Target: PaaI family thioesterase, from Cryomorphaceae
Target sequence: MNEILKKYDKVNAFGALLGLELNVIEPGKVVYRMEITEKHLSNPAAAHGGAIASMMDGILGVSALSLATEKHRLVSTVEFKINYFAPIKLGDKLVGVGQVVFEGNRLISSEGTIYCENENMNVVCKGLGTFNSYPVEKNMMLGGEGDGD
Starting design: MLHKLSDDEIANIVKDDFIDELIELFSSEDVSDEEEKEIVKKYIDSLRRLKKQAKKRPPEDIFNIIAAYLSAKGNGKVFDKFVELVKKRLKQ

Every structure and outcome below comes from a computer model that judges the predicted interface; none has been measured in the laboratory.

## Variant 1: positions 2, 61 and 64

Problem: The starting design is the current lead. It takes L to K at position 2, D to W at position 61 and N to E at position 64. Does the interface tolerate all three?

Solution: The predicted effect is strongly negative, so the lead stays. In the lead, L2, in a loop, packs against the target's E26 and bonds to it through its backbone. On helix 4, D61 hydrogen-bonds to Y115, while N64 hydrogen-bonds to K29 and Y115. The model cannot place the variant reliably, so its new contacts are unreadable. W is far bulkier than D, which may be part of the trouble.

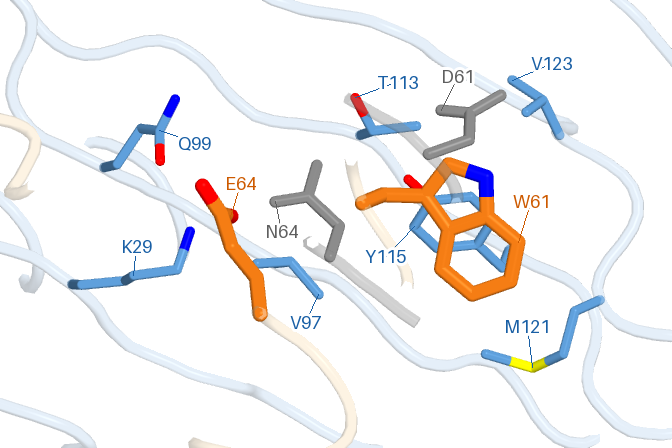
D to W at position 61 and N to E at position 64, with the old side chains gray, the new ones orange and the target's residues, including K29, V97 and Y115, blue. Here and below, any dashes link polar atoms that lie close in one sampled model; the discussion ignores those that don't recur across predictions.

## Variant 2: positions 2 and 57

Problem: The lead now receives L to V at position 2 and R to M at position 57. Can two nonpolar side chains do the work here?

Solution: This is a far poorer predicted binder, and it is set aside. The loop residue R57 had hydrogen-bonded to the target's backbone at N120 and M121. M57 packs on Y115 and M121 instead, V2 has no lasting contact, and the binder settles in a different pose. A likely factor is that M cannot replace R's hydrogen bonds.

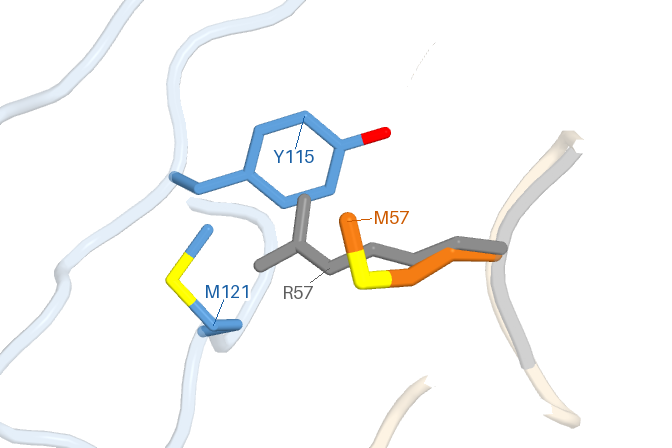
R to M at position 57, beside the target's Y115 and M121.

## Variant 3: positions 57, 68 and 79

Problem: Three more nonpolar replacements go onto the lead: R to I at position 57, A to M at position 68 and F to M at position 79. Does extra grease help?

Solution: No; the calculation disfavors it heavily, and the lead is unchanged. I57 gains packing on Y115 but loses R57's hydrogen bonds. On helix 4, M68 covers N23, V31 and R33, where A68 touched V31 and made a backbone bond to R33. On helix 5, M79 loses F79's packing on I25. The pose also shifts, costing L2 and H3 their backbone bonds to E26. The larger side chain at 68 may be crowding the interface.

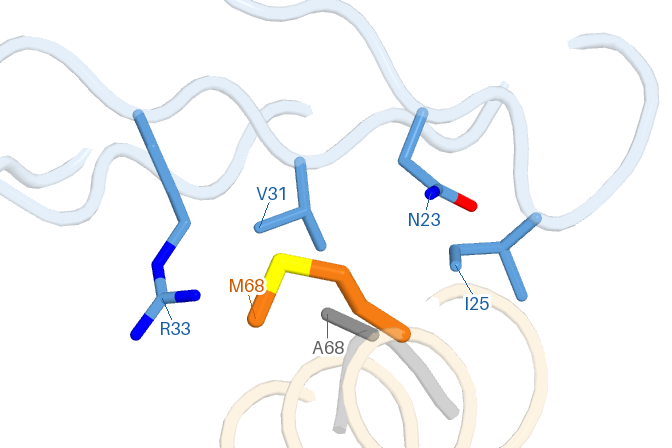
A to M at position 68, near the target's N23, I25, V31 and R33.

## Variant 4: positions 53 and 60

Problem: The mutations are Q to S at position 53, on helix 3, and E to Q at position 60, on helix 4. Can such modest polar changes matter?

Solution: They can: the predicted effect is positive, and this variant becomes the current lead. Residue 53 only grazes N120 before and after. E60 brushed Y115, whereas Q60 brushes K29 and Q99. Nearby, S71 gives up its packing on V31 and its hydrogen bond to R33, so the contacts do not explain the gain.

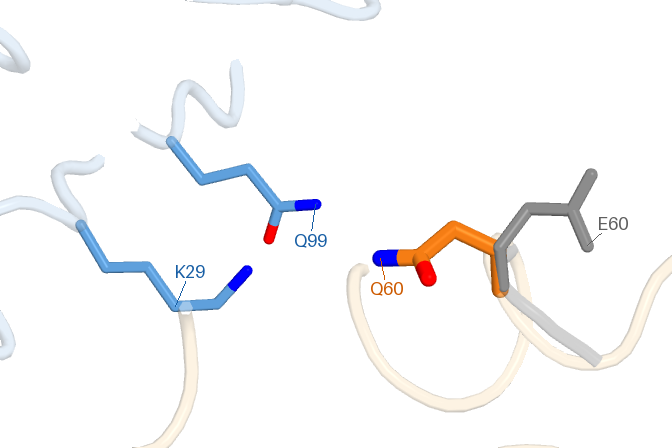
E to Q at position 60, with the target's K29 and Q99.

## Variant 5: positions 1, 64 and 69

Problem: The new lead takes M to S at position 1, N to Q at position 64 and Y to F at position 69. Are these close substitutes good enough?

Solution: The variant is predicted to bind more weakly and is not kept. Residue 1 lightly touches E26 either way, and residue 69 packs on M121 either way. The visible difference is at 64: Q keeps the hydrogen bond to K29 and the packing on V97 and Y115, but loses the hydrogen bond to Y115. Q is longer than N, which may disturb that paired arrangement.

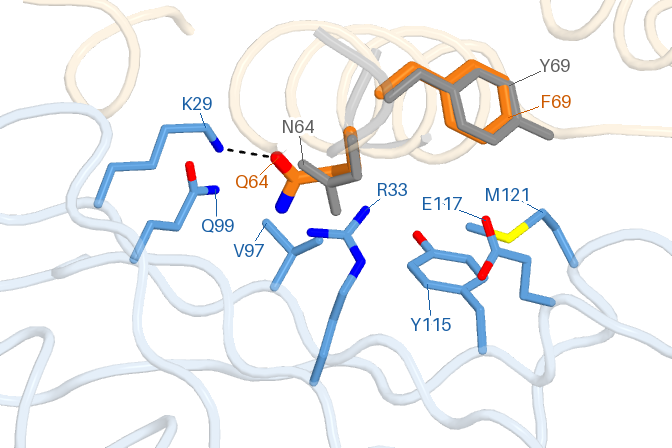
N to Q at position 64 and Y to F at position 69, near the target's K29, V97, Y115 and M121.

## Variant 6: positions 3 and 63

Problem: Now H to Q at position 3, in the loop, joins F to R at position 63, on helix 4. Will new polar groups find partners?

Solution: One does, yet the variant is disfavored by a wide margin and the lead holds. H3 had bonded to E26 through both backbone and side chain, bonded to P27's backbone, and packed on G28 and V100. Q3 trades all that for packing on K29 and a hydrogen bond to Q99. L2 also loses E26, and N64 loses its bond to K29. R63 still grazes K29, and two positive charges so close probably do not help.

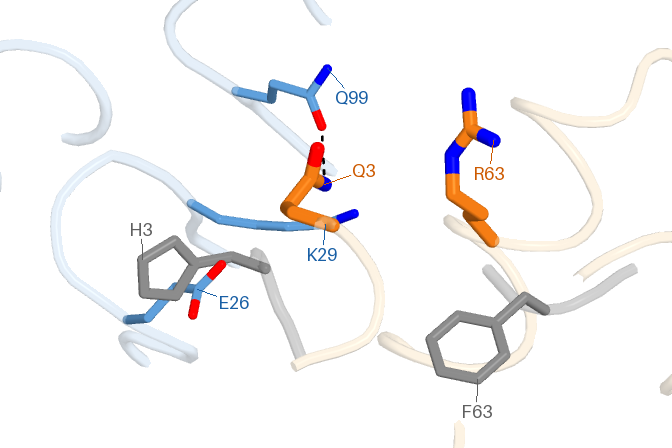
H to Q at position 3 and F to R at position 63, with the target's E26, K29 and Q99.

## Variant 7: positions 3, 57 and 71

Problem: The lead is given H to Y at position 3, R to G at position 57 and S to N at position 71. What happens when three contact residues change together?

Solution: The prediction turns much worse, and the lead stays. No trustworthy placement emerges, so only the old contacts can be discussed: H3 on E26 through V100, R57 on the backbone of N120 and M121, and S71, on helix 4, packing on I25 with a backbone bond to N23. G has no side chain with which to replace R57's hydrogen bonds, a probable contributor.

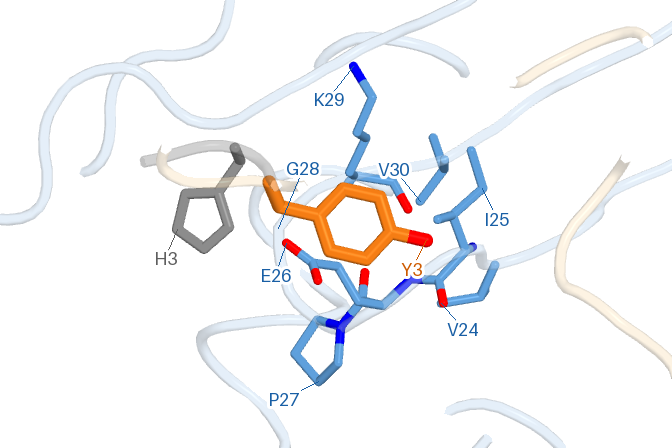
H to Y at position 3, among the target's E26, P27, G28 and K29.

## Variant 8: positions 3 and 67

Problem: Next come H to F at position 3 and A to V at position 67, on helix 4. Is losing H3's polar side chain affordable?

Solution: Apparently so: the pair is favored by the calculation and becomes the current lead. F3 keeps the backbone bond to E26, gives up the side-chain hydrogen bonds, and packs on P27, G28, L67 and V100. V67 turns A67's light touch on I25 and K29 into real packing. Larger nonpolar side chains plausibly suit nonpolar neighbors such as L67 and I25, though the two mutations are not separated.

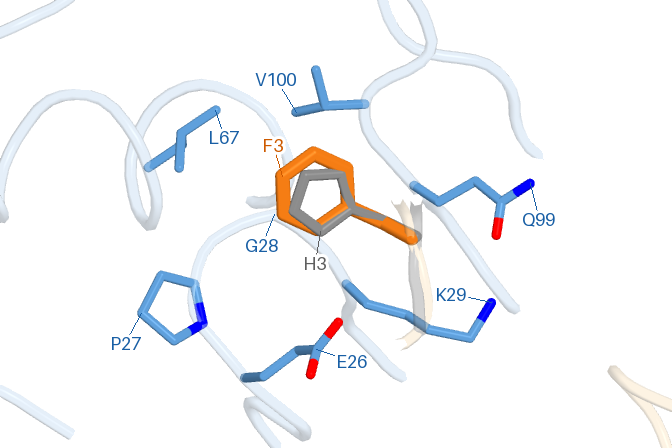
H to F at position 3, with the target's E26, P27, G28, L67 and V100.

## Variant 9: positions 1, 53 and 79

Problem: The lead takes M to K at position 1, S to Q at position 53 and F to L at position 79. Does a positive charge near E26 pay off?

Solution: Not in this company; it is a poorer predicted binder, and the lead remains. M1 had packed on E26 and P27, but K1 merely grazes E26. Q53 gains a hydrogen bond to N120, while L79 reduces F79's packing on I25 to a light touch. L is smaller than F and not aromatic, which may explain that weaker contact.

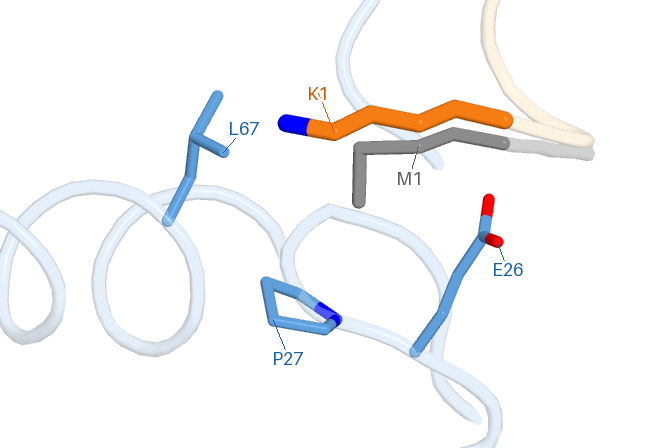
M to K at position 1, beside the target's E26, P27 and L67.

## Variant 10: positions 32 and 53

Problem: Two S residues become acidic: S to D at position 32, in a loop, and S to D at position 53. Will either register?

Solution: The predicted effect is essentially neutral, so the lead is retained. Residue 32 touches nothing on the target before or after. D53 converts a faint contact with N120 into a hydrogen bond, but the contacts do not show why this brings no benefit.

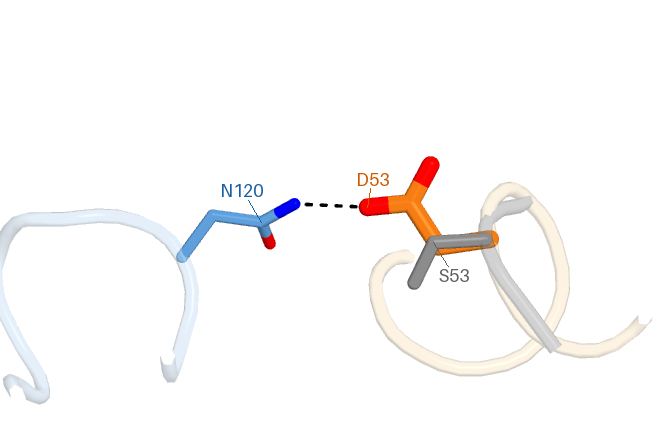
S to D at position 53, with the target's N120.

## Variant 11: positions 1, 43 and 46

Problem: The lead receives M to F at position 1, plus Y to K at position 43 and S to A at position 46, both on helix 3. Can mutations largely away from the target count?

Solution: This variant is predicted to bind more tightly and takes over as the current lead. F1 makes a backbone bond to E26 but loses M1's packing on E26 and P27. Positions 43 and 46 have no steady target contact in either design. The contacts therefore leave the source of the improvement open.

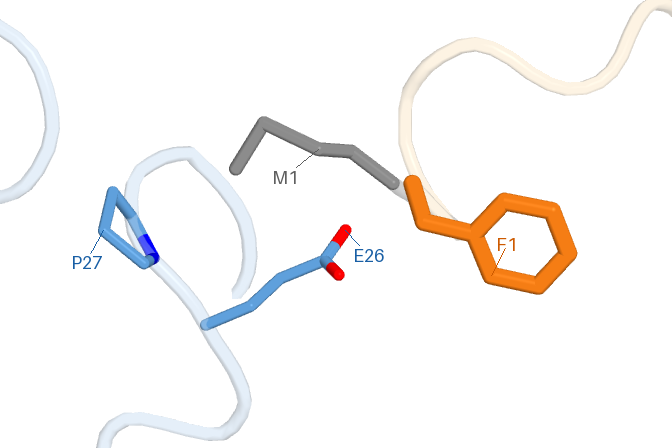
M to F at position 1, with the target's E26 and P27.

## Variant 12: positions 53 and 65

Problem: The mutations are S to N at position 53 and I to M at position 65, on helix 4. Is one nonpolar side chain as good as another at 65?

Solution: The combination is predicted to bind more weakly, and the lead stands. N53 gains a hydrogen bond to N120, and M65 packs on Y115 and M121 just as I65 did. The listed contacts do not explain the loss; M's greater flexibility is one possible cost.

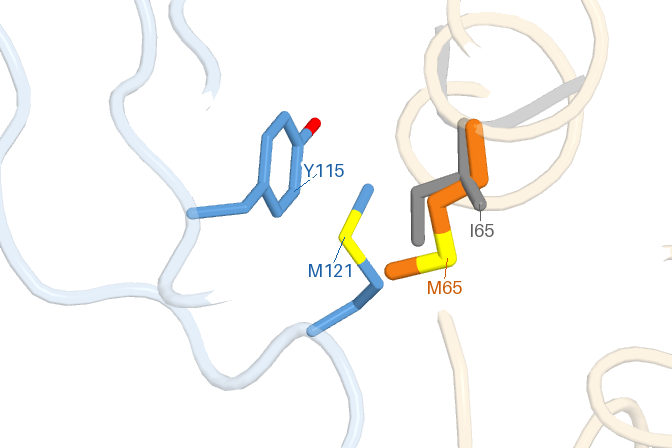
I to M at position 65, against the target's Y115 and M121.

## Variant 13: positions 1 and 3

Problem: Two earlier residues return together: F to M at position 1 and F to H at position 3. Does the lead depend on its two F residues?

Solution: The calculation sees almost no difference, and the lead is kept. M1 only grazes E26. H3 recovers its side-chain hydrogen bonds to E26 and P27's backbone, but loses packing on P27 and L67. Polar and nonpolar contacts may roughly balance here.

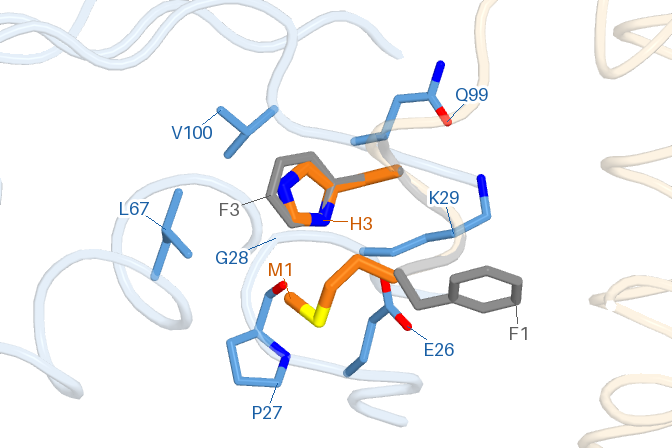
F to M at position 1 and F to H at position 3, near the target's E26, P27, G28, L67 and V100.

## Variant 14: positions 3, 68 and 71

Problem: The lead is changed by F to D at position 3, A to W at position 68 and S to H at position 71. Can a large new contact surface at 68 carry the set?

Solution: It cannot; the predicted effect is severely negative, and the lead is unchanged. W68 packs on V31, R33, V95, E117 and M121 and hydrogen-bonds to E117, but A68's backbone bond to R33 is gone. H71 bonds to N23 and packs on I25. D3 keeps its backbone bond to E26 but packs only on G28, and its negative charge beside E26 is probably repulsive.

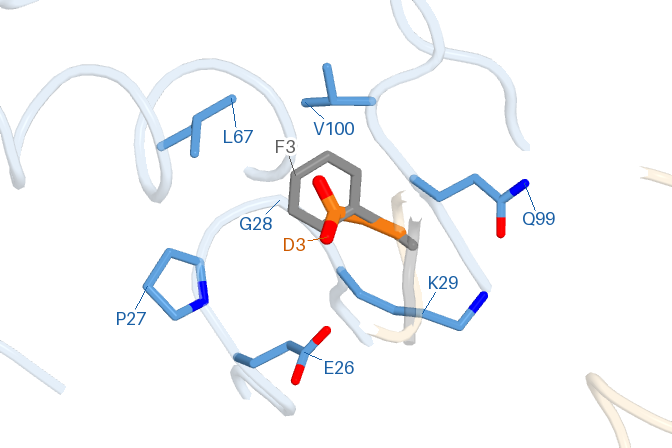
F to D at position 3, with the target's E26, P27, G28, L67 and V100.

## Variant 15: positions 1, 13 and 17

Problem: F to M at position 1 is tried with I to V at position 13, on helix 1, and D to N at position 17, in a loop. Does position 1 matter with F3 left in place?

Solution: Little changes in the prediction, and the lead is not replaced. M1 packs on E26 and P27 in place of F1's backbone bond to E26, while 13 and 17 have no steady target contact. One modest contact seems to substitute for another.

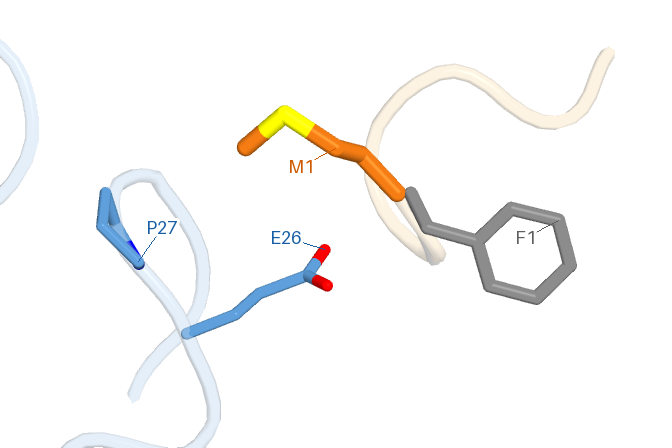
F to M at position 1, with the target's E26 and P27.

## The final design

The best design overall is Variant 11, a far better predicted binder than the starting design. It carries F1, F3, K43, A46, S53, Q60 and V67.

Final design: FLFKLSDDEIANIVKDDFIDELIELFSSEDVSDEEEKEIVKKKIDALRRLKKSAKKRPPQDIFNIIVAYLSAKGNGKVFDKFVELVKKRLKQ

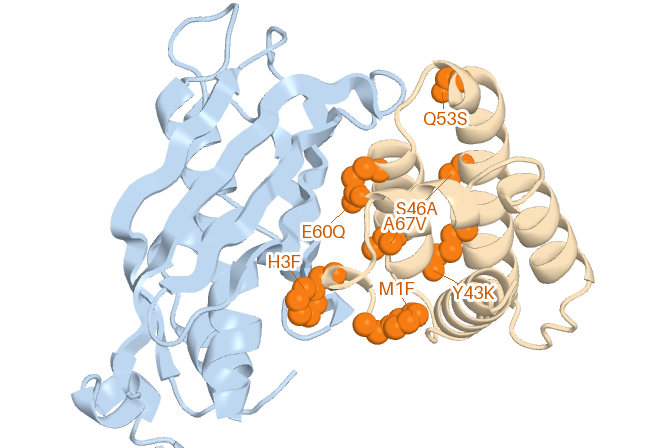
The whole final complex, with the target pale blue, the binder pale orange and the side chains that differ from the start shown as orange spheres.

## What this target wants from a binder

The predictions favor a loop that grips E26 through its backbone, with L at 2 and F or H at 3. F packs on P27, G28, L67 and V100; H exchanges some of that packing for hydrogen bonds. Q, Y and D at 3 all appear in losing sets, and D also brings like charge to E26. Position 1 accepts M or F.

On helix 4, polar D61 and N64 serve Y115 and K29, while I65 packs on Y115 and M121. V67 suits the I25 and K29 patch, and A68 is best kept small, since both M and W there accompany large predicted losses. R57 should keep its hydrogen bonds to the target's backbone: M, I and G all coincide with much poorer predictions. F79 looks preferable to M or L against I25. At 53, an added hydrogen bond to N120 never brings a predicted gain.

These lessons keep some doubt, because every variant combines mutations and no contact position is tested entirely alone. The safest reading is to preserve the E26 loop, the polar contacts around Y115 and K29, and the nonpolar packing, and to avoid bulk at 68 or negative charge beside E26.